The target is a YlxR domain-containing protein from an unclassified Frondihabitans: MASLAPRAQGSSMKSVRTCIGTRTRAPRSSLLRVVARDGRVIADASATEPGRGAWLMPTMQAYETAVRRKAFRRALRLDAEPDTGDLLLYLQRHEQSVNNPNESSLP

The starting binder is a nanobody (VHH) of 117 residues: QVQLQESGGGLVQPGGSLRLSCAASGFTFSSYPMRWYRQAPGEEREFVAFINADGSSTNYADSVKGRFTISRDNGKNTLYLQMNSLKPEDTAVYFCVALLSKTKASWGQGTQVTVSS

Numbering is sequential along each chain, without an antibody scheme. Structures and effects on binding all come from prediction, so they are plausible estimates and not measurements.

The site centres on the target helix carrying G85, D86, L88, L89, Q92 and R93, and the preceding loop from E81 to T84. It is flanked by target R37, D38 and R40, and by another helix bearing Y63, E64 and V67. In the starting complex, binder R35 pairs with target D83 and D86, while binder Y37, V97, L99 and W107 gather around target L89. Each mutant is built on the best design so far, called the reference, and compared with it.

## Mutant 1: L99Q

Binder L99, in CDR3, rests against target G85 and L89. Following L99Q, the complex is predicted to be far less stable, and leucine stays. The mutant has no reliable pose from which to read contacts. Glutamine keeps much of leucine's bulk, so it may push a polar amide against a nonpolar patch that cannot satisfy it.

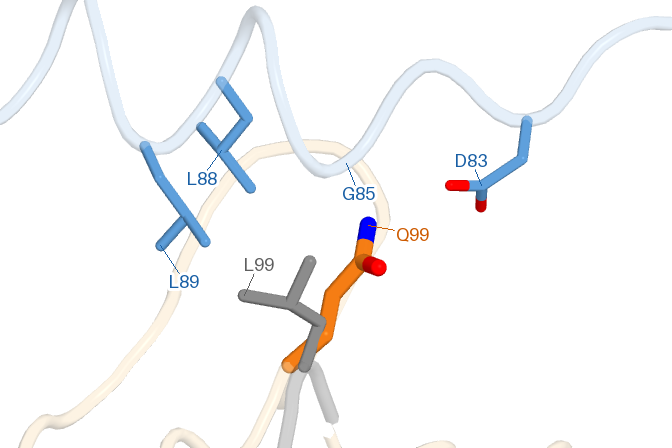
L99Q with target D83, G85, L88 and L89, showing the old side chain in gray, the new one in orange and target residues in blue. In every panel, a dashed line is a polar contact in that particular model; the discussion ignores those that don't recur across predictions.

## Mutant 2: N59W

Binder N59, in CDR2, touches target D38 and R40 and hydrogen-bonds to the latter. Set against the reference, N59W is a weaker predicted binder and is dropped. Its placement is uncertain, but a large indole may fit poorly among these charged residues and fail to replace the hydrogen bond.

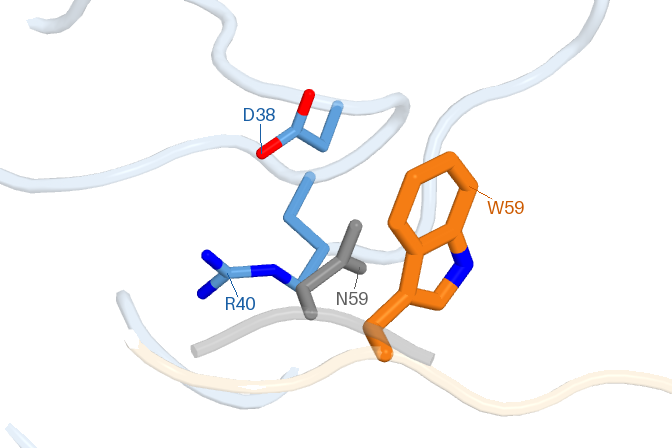
N59W beside target D38 and R40.

## Mutant 3: R35H+T103Q

Binder R35, in CDR1, forms salt bridges with target D83 and D86 and lies against G85. Binder T103, in CDR3, touches target E64 and has a backbone hydrogen bond with Q92. Following R35H+T103Q, the modelled complex shows severely impaired binding, and neither mutation is kept. No dependable pose emerges. Histidine is shorter than arginine and mostly neutral, making lost charge pairing a plausible cause, although the two mutations cannot be separated here.

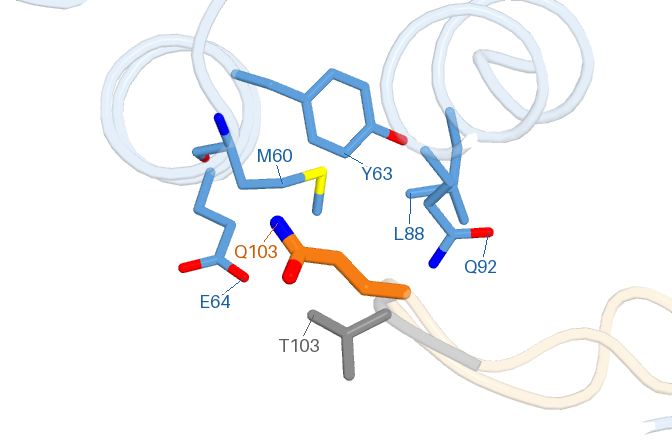
T103Q laid onto the reference pose, with target M60, Y63, E64, L88 and Q92.

## Mutant 4: R35N

This mutation changes only the binder arginine that pairs with target D83 and D86. Following R35N, the computed complex is much less stable, so R35 stays. The mutant cannot be placed with confidence, but this time the loss belongs to position 35 alone. Asparagine probably lacks both the reach and the charge to engage the aspartates.

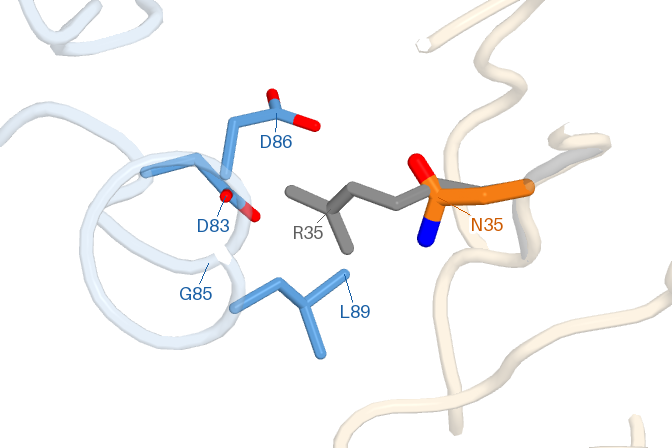
R35N laid onto the reference pose, with target D83, G85, D86 and L89.

## Mutant 5: R35K+S101N

Binder R35 bridges target D83 and D86, while binder S101, in CDR3, only grazes target L88. The R35K+S101N mutant is expected to bind far more weakly than the reference and is set aside. Its contacts are unresolved. Lysine preserves the positive charge, hinting that arginine's broad, hydrogen-bonding guanidinium group matters too, but S101N could share the blame.

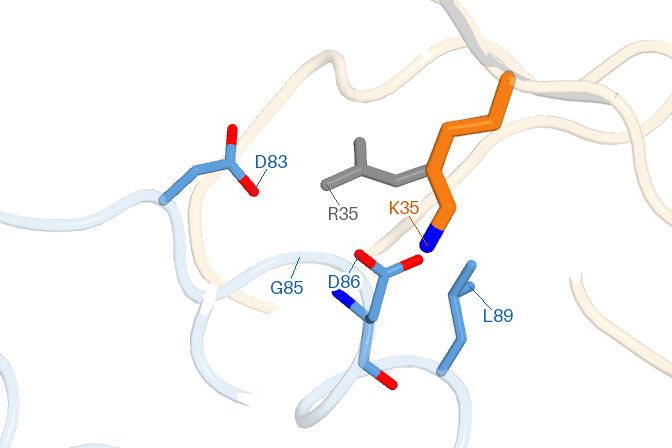
R35K superimposed on the reference pose, near target D83, G85, D86 and L89.

## Mutant 6: N59D+V97I

Binder N59 hydrogen-bonds to target R40 next to D38, and binder V97, in CDR3, sits against target L89. Following N59D+V97I, the complex shows improved predicted binding, and this mutant becomes the reference.

The pose shifts. Binder D59 forms a salt bridge with target R40, and binder I97 keeps the contact with target L89. The new charge pair may outweigh the repulsion from nearby target D38, and isoleucine offers a little more nonpolar surface, but this comparison cannot credit either mutation alone.

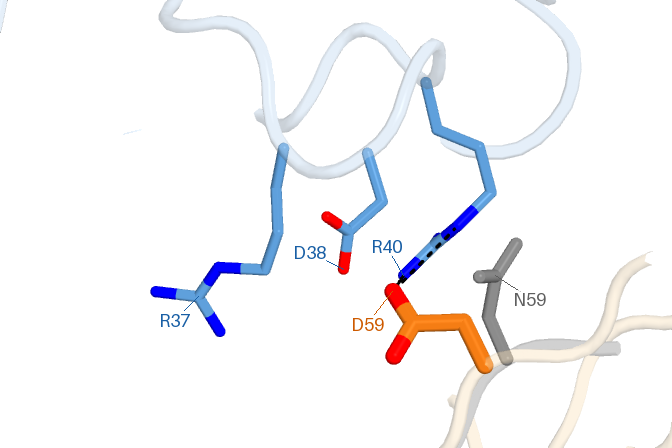
N59D with target R37, D38 and R40.

## Mutant 7: I97L

Binder I97 leans on target L89, and leucine offers the same atoms with the branch one carbon farther out. Following I97L, the complex is predicted to be far less stable, so isoleucine remains. Leucine still touches target L89, and the contacts do not explain the loss. The position may prefer a side chain that branches next to the backbone, at the beta carbon.

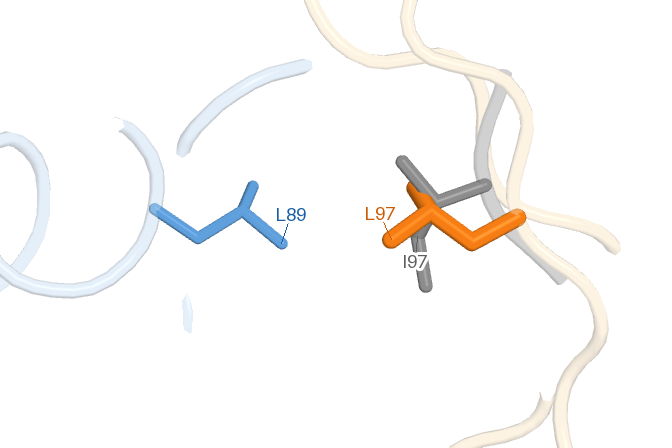
I97L beside target L89.

## Mutant 8: L99S

In the current reference, binder L99 lies against target G85, L88 and L89. Set against it, L99S is a far stronger predicted binder and becomes the new reference.

Serine makes no lasting contact with the target, but binder K102 gains a hydrogen bond to the backbone of target P82. A small residue may let CDR3 settle more comfortably against the helix. That would also fit the loss with L99Q, since both replacements are polar but only serine frees space.

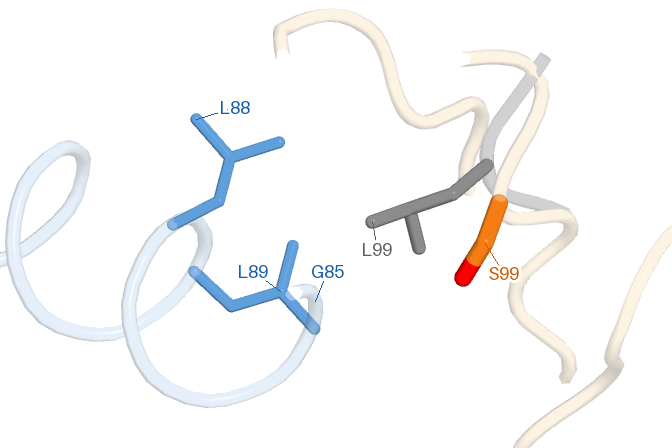
L99S with target G85, L88 and L89.

## Mutant 9: R35K+D59G

Both binder residues form salt bridges, R35 with target D83 and D86, and D59 with target R40. Following R35K+D59G, computed binding is greatly impaired, and the reference stands. There is no trustworthy pose. Glycine removes the carboxylate and lysine may imitate arginine poorly, so either or both could be responsible.

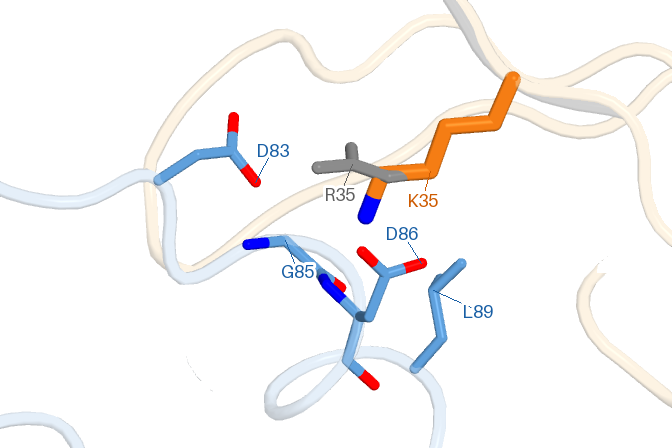
R35K placed on the reference pose, alongside target D83, G85, D86 and L89.

## Mutant 10: R35L

Besides its salt bridges, binder R35 makes close contact with target G85 and D86. Following R35L, the modelled complex is far less stable, and the mutation is discarded. No clear binding arrangement is found. Taken with R35N, this suggests that neither a neutral polar group nor a hydrocarbon can stand in for arginine at this acidic patch.

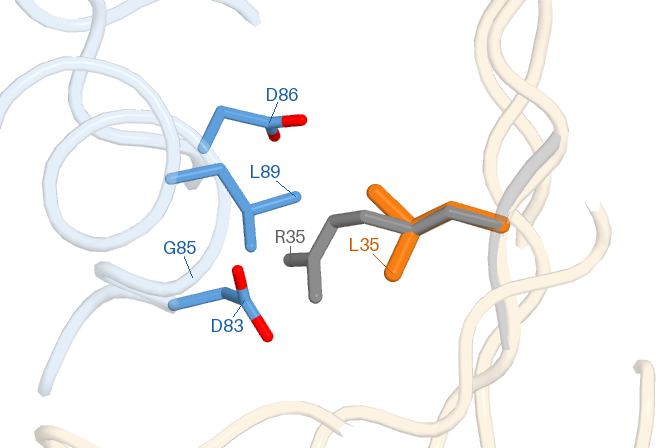
R35L laid onto the reference pose, with target D83, G85, D86 and L89.

## Mutant 11: Y32S

Binder Y32, in CDR1, has no consistent contact with the target. The Y32S mutant is predicted to bind more strongly than the reference and takes its place.

Serine makes no regular contact either, and binder K102 loses both a salt bridge with target E81 and its hydrogen bond to the target P82 backbone. These changes do not account for the gain, which may be an indirect effect on loop shape. They do suggest that the P82 bond is dispensable.

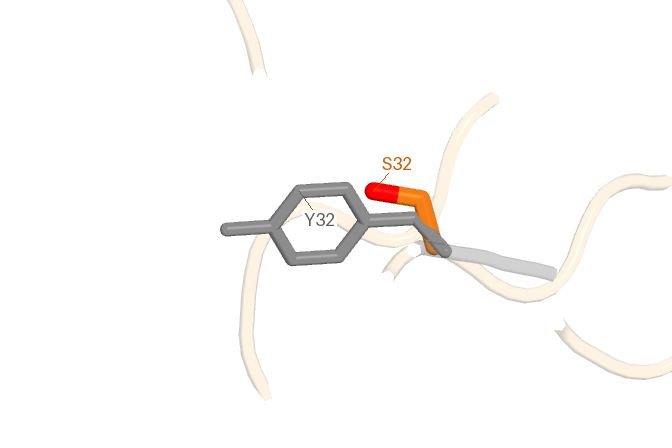
Y32S, with no target residue near enough to be drawn.

## Mutant 12: T103N

Binder T103 now only brushes target Y63, E64, L88 and Q92. Following T103N, predicted binding is essentially unchanged, and threonine is retained. Asparagine rests against target E64, but this contact at the edge of the site appears to add little.

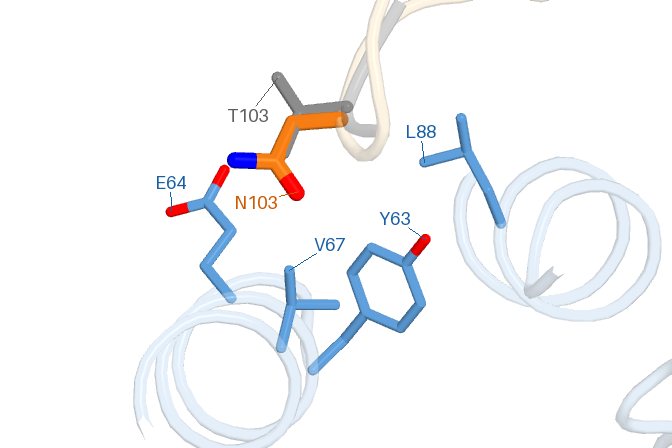
T103N with target Y63, E64, V67 and L88.

## Mutant 13: R35D+K104R

Binder R35 still pairs with target D83 and D86, while binder K104, in CDR3, has slight contact with target L88. Following R35D+K104R, the complex is expected to be much less stable, and both mutations are rejected. The pose is uncertain. A carboxylate facing the target aspartates would probably be repelled, which agrees with the other losses at position 35, though K104R is not tested separately.

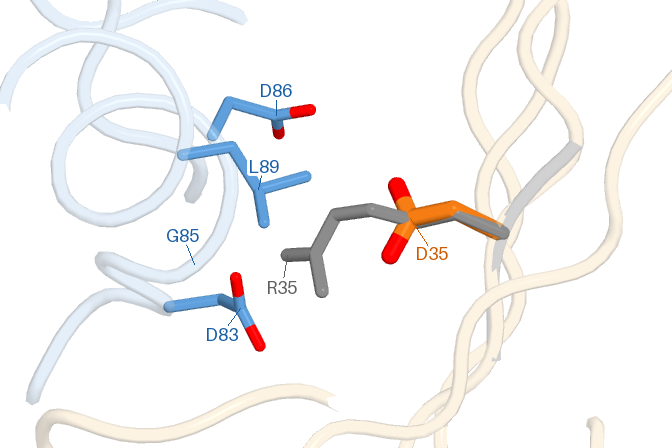
R35D superimposed on the reference pose, near target D83, G85, D86 and L89.

## Mutant 14: K104L

Binder K104 just reaches target L88. Set against the reference, K104L is a roughly equivalent predicted binder, so lysine stays. Leucine touches target L88 just as lightly, probably too little for its hydrophobic surface to count.

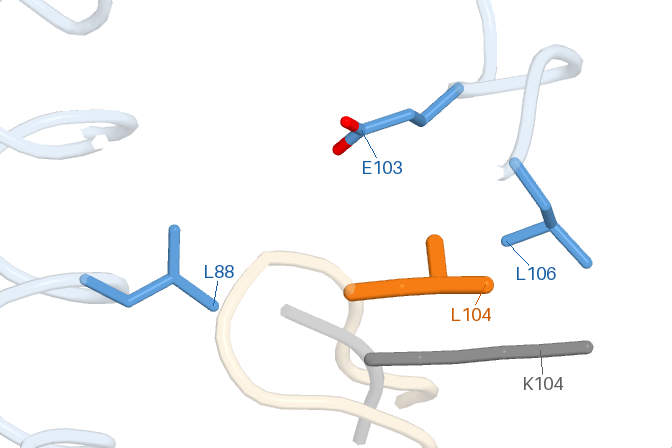
K104L with target L88, E103 and L106.

## Mutant 15: I97V

This mutation returns binder I97, which contacts target L89, to the starting valine. Following I97V, the modelled complex shows about the same binding, and isoleucine is carried forward.

Valine keeps the contact with target L89. Both beta-branched residues are tolerated where leucine is not, which supports a preference for shape. The result also points to N59D as the likelier source of the gain in mutant 6, although the binder has changed since then.

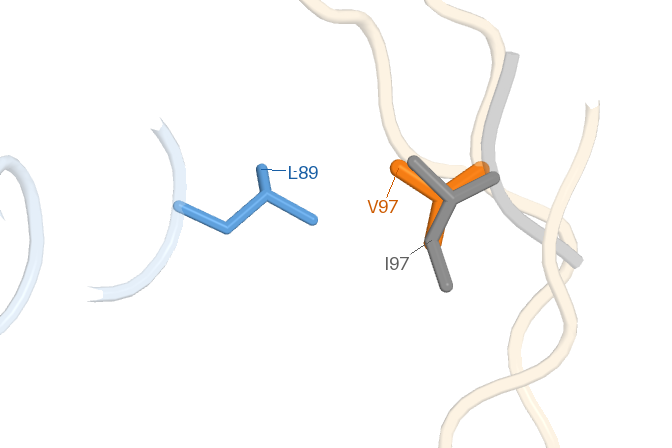
I97V beside target L89.

## Mutant 16: T103I

Binder T103 has only glancing contact with target Y63, E64, L88 and Q92. Following T103I, the computed complex is about equally stable, and the reference is unchanged. Isoleucine lies against target E64, as asparagine does. Similar results for polar and nonpolar residues suggest that this side chain contributes little.

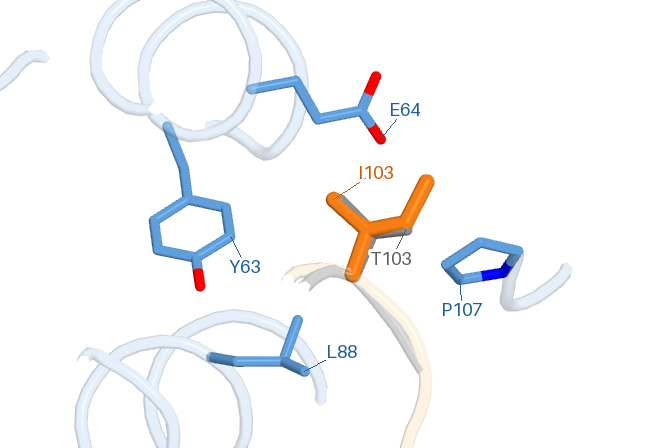
T103I with target Y63, E64, L88 and P107.

## The resulting design

The best design overall is Y32S+N59D+V97I+L99S, which has a confidently modelled interface and is predicted to bind far better than the start: QVQLQESGGGLVQPGGSLRLSCAASGFTFSSSPMRWYRQAPGEEREFVAFINADGSSTDYADSVKGRFTISRDNGKNTLYLQMNSLKPEDTAVYFCIASLSKTKASWGQGTQVTVSS

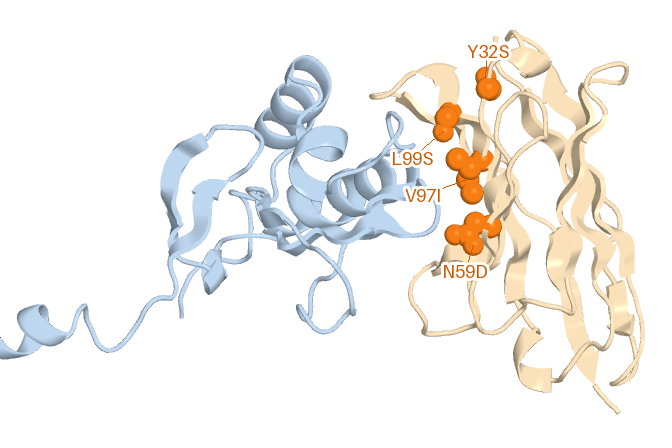
The whole final complex, with the target in pale blue, the binder in pale orange and side chains that differ from the start as orange spheres.

## What the target wants

Above all, the predictions favor arginine at binder position 35, paired with target D83 and D86. Every mutant lacking it fares far worse, although only asparagine and leucine are tested alone. They also appear to favor aspartate at binder position 59, which ends up in salt bridges with target R37 and R40. Binder Y60 and D62 engage target R37 as well, and binder F47 and F50 lie against target R40, but none of these four is varied.

Around target L89, the predictions favor isoleucine or valine at binder position 97, alongside the binder's untested Y37 and W107. Serine is preferred at binder positions 99 and 32 despite making no lasting contact, so adding contact surface is not the only way to improve. Binder positions 103 and 104 tolerate the single mutations tried, without gain.

The changes to avoid in the binder, on these predictions, are replacing R35 or introducing tryptophan at 59, leucine at 97 or glutamine at 99.